The surface that the nanobody covered lay on a glyoxalase-like domain protein from Planctomycetota. It was made of strands and adjoining loops, where aromatic and aliphatic side chains sat among polar and charged ones. All structures and effects described here came from computational prediction, and none was confirmed by experiment.

Target sequence: MKLHHIGVPVKEKMPDMMNFEPIKCWATDPETTPGRVEYLFFEPGSPITEPVTSVPHLAYRVDNFQEAIQGKQCVVGPMEVVPGLWIGFFWEDGNLIEYHEVPKA

Starting nanobody (VHH) sequence: QVQLVESGGGSVQAGGSLRLSCAASGSDFSISIMGWFRQAPGKEREGVAALNRSYYITYYANSVKGRFTVSLDNAKNTVYLQMNSLKPEDTALYYCAADGRANNDKLDEESYEYWGQGTQVTVSA

Computed backbone of the complex, before any changes:
Amino acid sequence: MKLHHIGVPVKEKMPDMMNFEPIKCWATDPETTPGRVEYLFFEPGSPITEPVTSVPHLAYRVDNFQEAIQGKQCVVGPMEVVPGLWIGFFWEDGNLIEYHEVPKA
Amino acid sequence: QVQLVESGGGSVQAGGSLRLSCAASGSDFSISIMGWFRQAPGKEREGVAALNRSYYITYYANSVKGRFTVSLDNAKNTVYLQMNSLKPEDTALYYCAADGRANNDKLDEESYEYWGQGTQVTVSA
Repeated sequence: MKLHHIGVPVKEKMPDMMNFEPIKCWATDPETTPGRVEYLFFEPGSPITEPVTSVPHLAYRVDNFQEAIQGKQCVVGPMEVVPGLWIGFFWEDGNLIEYHEVPKA
Repeated sequence: QVQLVESGGGSVQAGGSLRLSCAASGSDFSISIMGWFRQAPGKEREGVAALNRSYYITYYANSVKGRFTVSLDNAKNTVYLQMNSLKPEDTALYYCAADGRANNDKLDEESYEYWGQGTQVTVSA
């Protein structure tokens, strides 16, 4: 499990964002953003709700999402954004934490 | 800038398989999406498949869904196109492409800044 990005919600769409249509979200690519920051704009009606829409979060990529979230109570999710892409958010030690698993290669 | 080199093209009979590779190199890595396009003789170039580098989200043209699979080795900056159940209609020059910014239609060639020289795929009946 390694820190993948820092998620930072913003109030309006930025020019370099990609659309993640299933969750009504636009996001920059942390692979191309300094400091691995992922800026996020959530459209009205997104299944992603508070606190994620206003609180920065630390996102970790995990190999097995179901194992990683065992014993955690997600405040948003768990959800499958597209086949094989799992995401969930929870509080840990006062920080908003995201775990995600990406589709297998 | 970014350079893209395709490989793996060739000739195959209908029903066969081929795997294309595209290696990306260069000093500018502001690339979010890598994709495959193709151009058959007398036709416009069309998007085939694309993959988001960060989350491995895939996009496919309807004509190839279920037969083609795009994948990525991020450590090698290499995208692959596994082509199964090939048809004569798949005969084309296949191009690898990479975007400079991730704000456009993933299968629209206007969204891509960097292009390879292409590799020929020929499928005989």

Residues were numbered sequentially along each chain, without an antibody numbering scheme. All mutations were in the binder, and each round was built on and compared with the running best. This was initially the starting design, which could not be placed on the target with confidence.

In round 1, for Tyr56→Trp + Asn103→Asp, the model expected binding to fall. The pair enlarged an aromatic ring in CDR2 and added a negative charge to CDR3. Neither parent nor variant had a reliable pose, so contacts could not explain the loss.

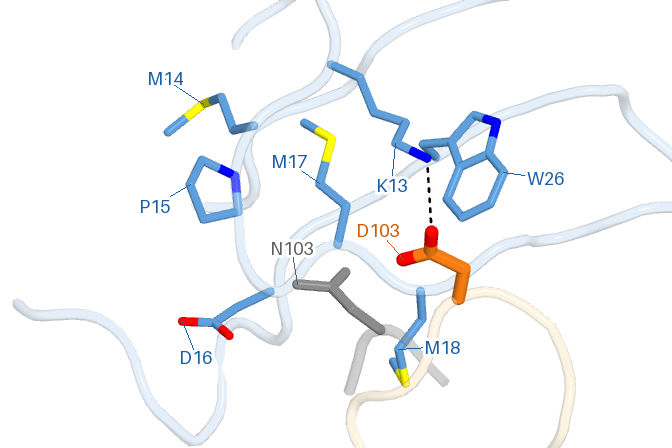
Asn103→Asp near target Asp16, Met17 and Met18, with the old side chain in gray, the new one in orange and target residues in blue. Here and below, any dashes link polar atoms that lie close in one sampled model; only those that persist from model to model count as bonds in the text.

Round 2 scored Asn52→Arg + Tyr55→Glu + Ala102→Gly, and the verdict was a predicted loss. CDR2 acquired opposite charges and gave up a ring, while CDR3 gained a flexible glycine. The placement remained uncertain, and the effects could not be separated.

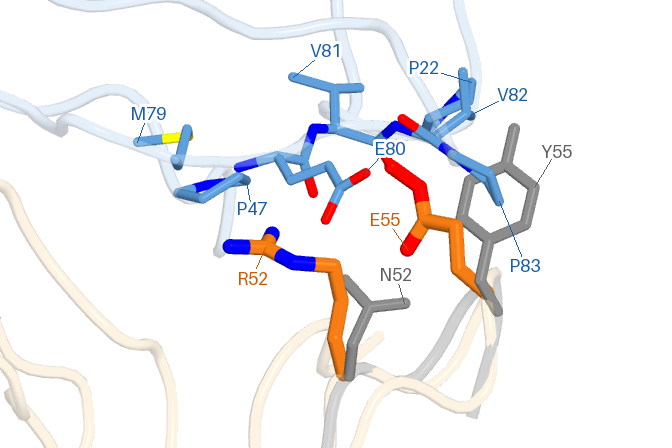
Tyr55→Glu and Asn52→Arg near target Pro22, Val81, Val82 and Pro83, with the old binder laid onto the new pose.

With Ser32→Thr + Ser54→Asn in round 3, modelled binding deteriorated. Both mutations, in CDR1 and CDR2 respectively, kept hydrogen-bonding capacity while adding bulk. Tight space at either site might have been responsible, but no dependable structure supported this.

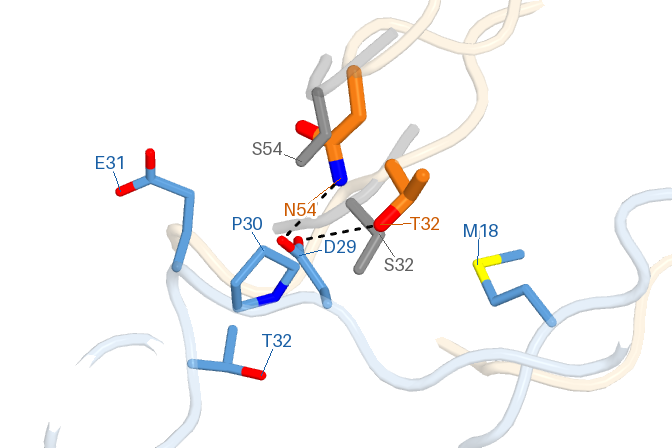
Ser54→Asn and Ser32→Thr near target Asp29, Pro30, Glu31 and Thr32.

Applied to the running best in round 4, Ser30→Ile was predicted to be roughly neutral for binding. A branched hydrocarbon in place of this CDR1 hydroxyl left the pose unresolved, and the starting design was retained.

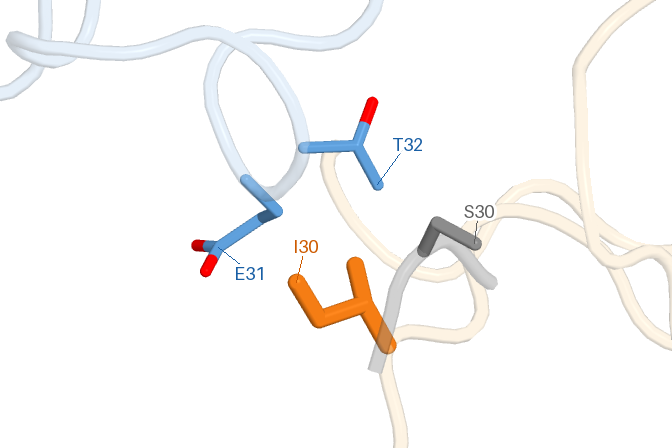
Ser30→Ile near target Glu31 and Thr32.

In round 5, Asn52→Gly + Ile57→Arg was computed to be worse than the running best. One CDR2 position lost its side chain and another exchanged a hydrophobic group for a long cation. Either could have removed packing surface, although there were no trustworthy contacts to inspect.

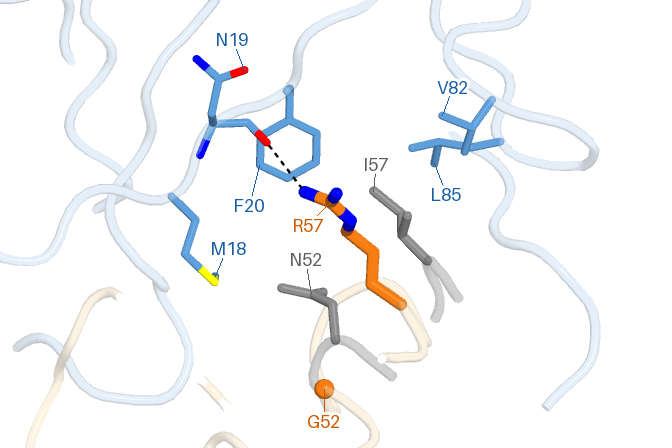
Ile57→Arg and Asn52→Gly near target Met18, Phe20, Val82 and Leu85.

For Tyr56→Gly + Asn103→Thr in round 6, binding was expected to weaken. Removing the CDR2 ring thus fared poorly, as enlarging it had. Both variants also altered CDR3 position 103 and lacked a settled pose, so neither established a need for Tyr56.

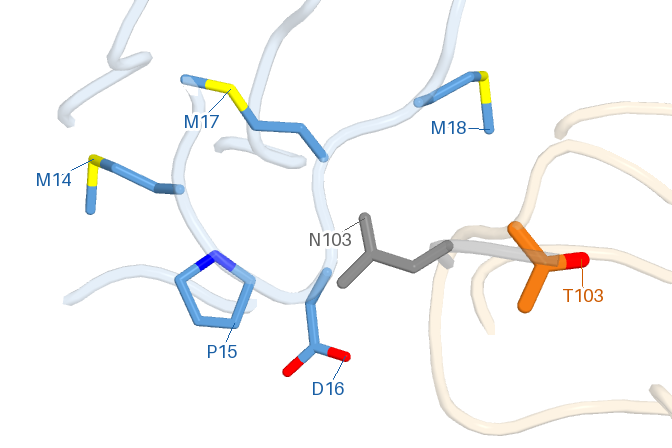
Asn103→Thr near target Pro15, Asp16, Met17 and Met18.

Round 7 assessed Tyr55→Ile and returned a predicted loss. Although the complex was still poorly defined, this mutation stood alone. It suggested that hydrophobicity was insufficient at this CDR2 position, and that the flat ring, its reach or its hydroxyl mattered.

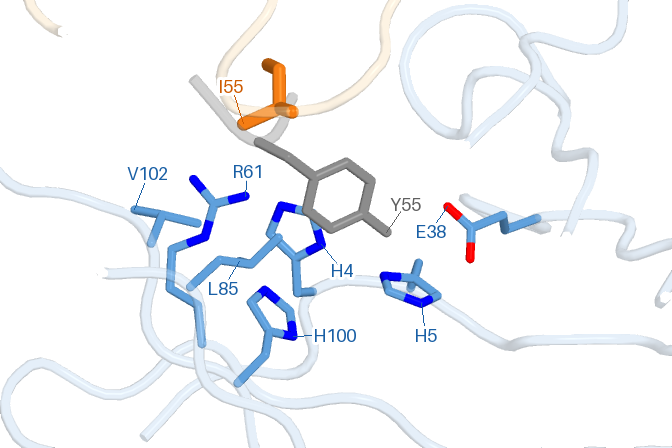
Tyr55→Ile near target His4, His5, Glu38 and His100.

Under Ser30→Asp + Ser32→Ile + Tyr55→Ser in round 8, computed binding declined, again without a credible pose. Serine kept a hydroxyl at position 55 but lacked the ring that extends it outward. The result fitted a preference for tyrosine, though the CDR1 mutations could equally have contributed.

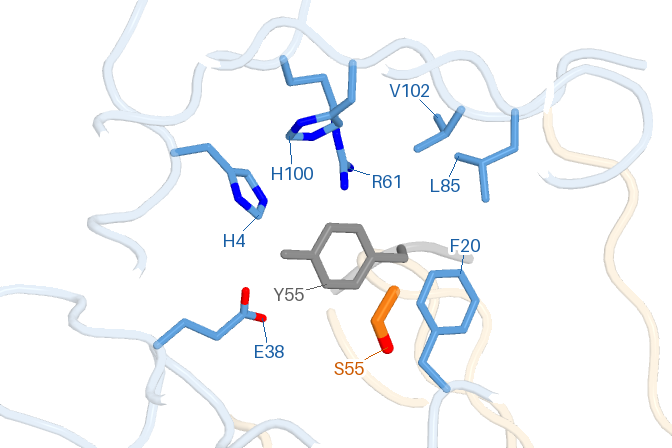
Tyr55→Ser near target His4, Phe20, Glu38 and His100.

Introduced in round 9, Phe29→Met + Ser54→Ala + Tyr55→Leu disfavored binding in the prediction. Aromatic rings were lost from CDR1 and CDR2, together with the hydroxyl of binder Ser54. No firm placement emerged to show which loss counted.

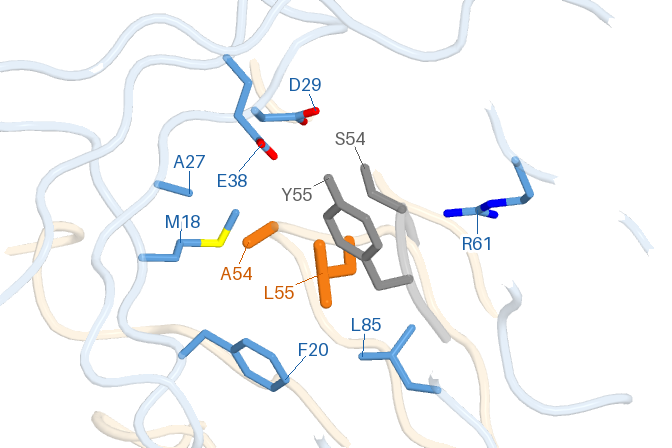
Tyr55→Leu and Ser54→Ala near target Met18, Phe20, Asp29 and Glu38.

In round 10, Tyr55→Leu + Arg101→Phe gave poorer modelled binding than the running best. The pair removed a CDR3 positive charge along with the CDR2 tyrosine, and the pose stayed ambiguous. Every variant lacking binder Tyr55 had fared worse, though only the isoleucine isolated that position.

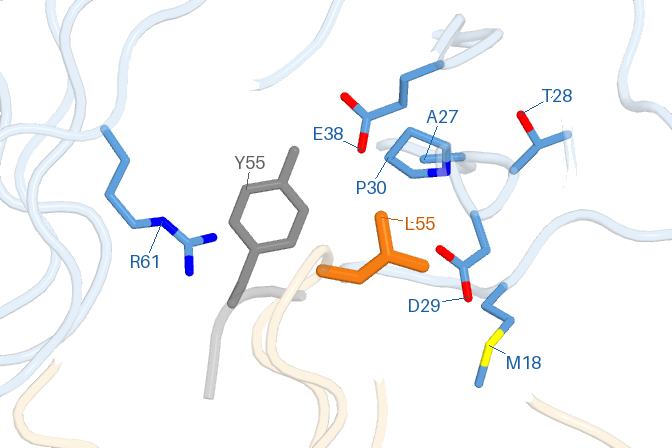
Tyr55→Leu near target Met18, Asp29, Glu38 and Arg61.

For Gly100→Pro in round 11, the model expected binding to rise. The pose could now be interpreted, and the new CDR3 proline only grazed target Thr32. So slight a contact hardly explained the gain. More plausibly, replacing the most flexible residue with the most constrained one held the loop in a suitable shape. Pro100 was carried forward.

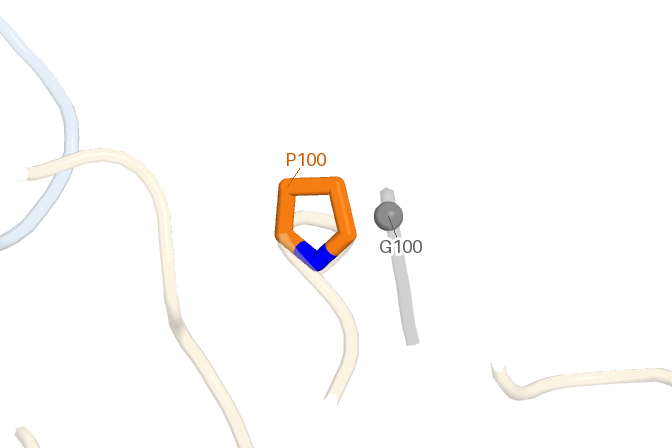
Gly100→Pro, with no target residue close enough to be drawn.

Round 12 evaluated Ser32→Phe, and the outcome was a large predicted loss. In the running best, this CDR1 serine had rested against target Asp29 and hydrogen-bonded to it. With phenylalanine, the model could no longer position the binder reliably. A rigid, bulky ring with no hydrogen-bond donor was probably a poor neighbor for the acidic loop.

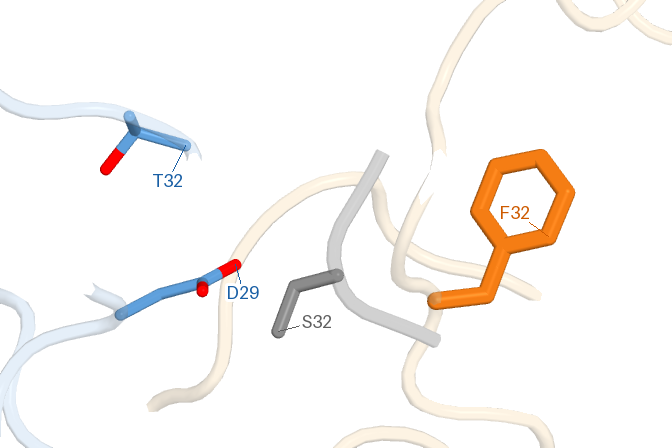
Ser32→Phe near target Asp29 and Thr32.

With Ser32→Lys + Asn52→Tyr + Ile57→Val in round 13, predicted binding held about steady. Binder Lys32 gave up the hydrogen bond to target Asp29 but still packed there, and it both contacted and hydrogen-bonded to target Thr32. Binder Tyr52 kept the asparagine's packing on target Met18 and added a hydrogen bond to the backbone of target Asn19. The shorter Val57 lay against target Phe20, whereas isoleucine had met target Val82.

Elsewhere, binder Tyr55 reached target Met18, binder Tyr59 bonded to the target Asn19 backbone, and binder Lys106 formed a salt bridge with target Glu21. These additions brought no net benefit, and the variant was set aside. It did suggest that position 32 could accommodate a long side chain that was flexible and polar, at least in this combination.

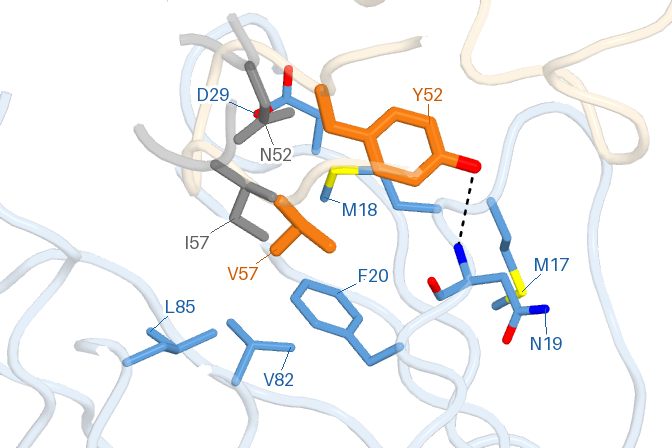
Ile57→Val and Asn52→Tyr near target Met18, Asn19, Phe20 and Val82.

Added to the running best in round 14, Asn52→Tyr + Asn103→Gly favored binding in the model. Tyrosine again packed on target Met18, offering the methionine a broader surface than asparagine could. In CDR3, Asn103 had merely brushed target Met17, and glycine made similarly faint contact with target Asp16 and Met17. Binder Tyr55 gained a hydrogen bond to target His5 and packing on target Met18, while binder Tyr56 met target Pro103. CDR2 may therefore have seated more closely, but neither mutation could be credited alone. Both were kept.

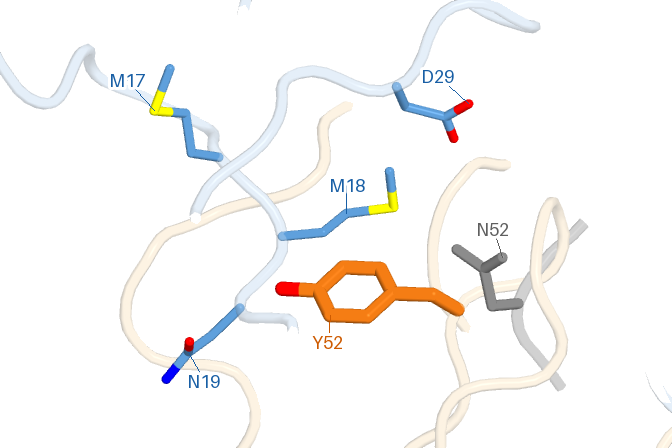
Asn52→Tyr near target Met17, Met18, Asn19 and Asp29.

In round 15, Ser54→Gln was predicted to bind less well than the running best. The CDR2 serine had hydrogen-bonded to target Asp29 and packed on target Glu31. Glutamine bonded instead to target His4 and lay against target Asp29 and Pro30, while the backbone hydrogen bond to target Arg61 persisted. Binder Tyr52 gained target Phe20 and binder Tyr55 gained target Leu85, but the contacts that Tyr55 and Tyr56 had acquired in round 14 disappeared. The longer side chain apparently overshot a site suited to a short hydroxyl and shifted its neighbors. Ser54 was retained.

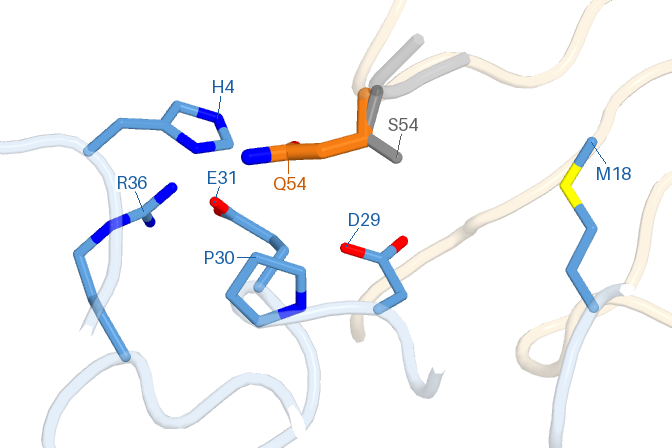
Ser54→Gln near target His4, Asp29, Pro30 and Glu31.

For Ser30→Pro + Asp99→Arg + Glu113→Asp in round 16, the model expected binding to rise sharply. In CDR1, proline packed against target Thr32, which serine had only skimmed. CDR3 positions 99 and 113 made no persistent target contact before or after, so any effect was presumably indirect, through loop shape or charge. Binder Tyr52 gained packing on target Asp29, the backbone of binder Pro100 hydrogen-bonded to target Thr32, and binder Lys106 packed on target Met18.

Binder Tyr55 lost its contacts with target His5 and Met18, and binder Tyr59 lost its bond to the target Asn19 backbone, so these appeared dispensable. Since isoleucine at position 30 had been neutral in the starting design, proline might have acted through backbone constraint, but its share of the gain was not isolated. All three mutations were kept.

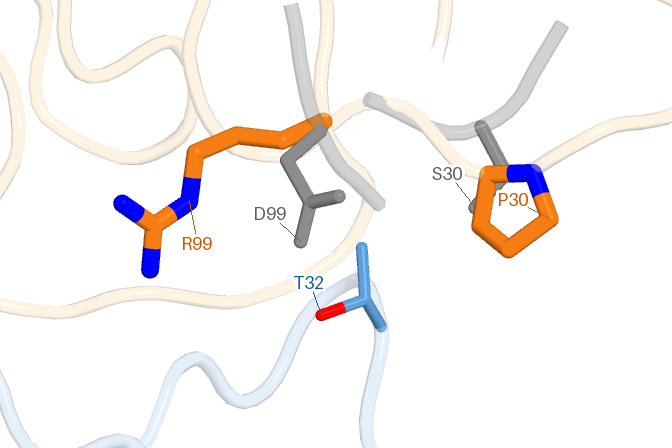
Ser30→Pro and Asp99→Arg, with target Thr32 drawn.

The round 16 design was the best overall, with a confidently modelled interface and far better predicted binding than the start. It carried Ser30→Pro + Asn52→Tyr + Asp99→Arg + Gly100→Pro + Asn103→Gly + Glu113→Asp.

Final nanobody sequence: QVQLVESGGGSVQAGGSLRLSCAASGSDFPISIMGWFRQAPGKEREGVAALYRSYYITYYANSVKGRFTVSLDNAKNTVYLQMNSLKPEDTALYYCAARPRAGNDKLDEESYDYWGQGTQVTVSA

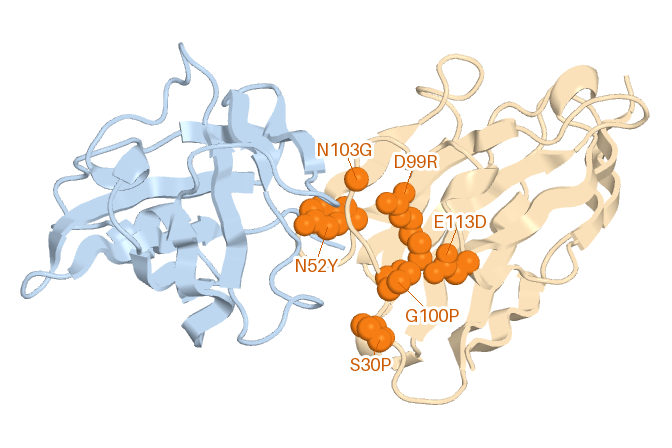
The whole final complex, with the target in pale blue, the binder in pale orange and side chains that differ from the start as orange spheres.

Taken together, the predictions favored aromatic and aliphatic cover for the target's hydrophobic patch. Binder Tyr52 packed on target Met18 and Phe20, binder Ile33 and Lys106 on Met18, binder Ile57 on Phe20 and Val82, and binder Tyr56 on Val102. Binder Tyr55 placed its ring against target His4, Phe20 and His100 and hydrogen-bonded to target Glu38, a dual role that an aliphatic residue could not fill.

At the target's polar loop, the predictions favored short hydroxyls at binder positions 32 and 54, both bonding to target Asp29, with binder Pro30 and Pro100 beside target Thr32. In CDR3, Arg101 formed a salt bridge with target Asp16, and Asn104 bonded to the target Asn19 backbone and packed on target Trp26, although neither was tested alone. The changes that the predictions most clearly disfavored were a bulky ring at binder position 32, a longer side chain at 54, loss of the tyrosine at 55 and a flexible glycine at 100.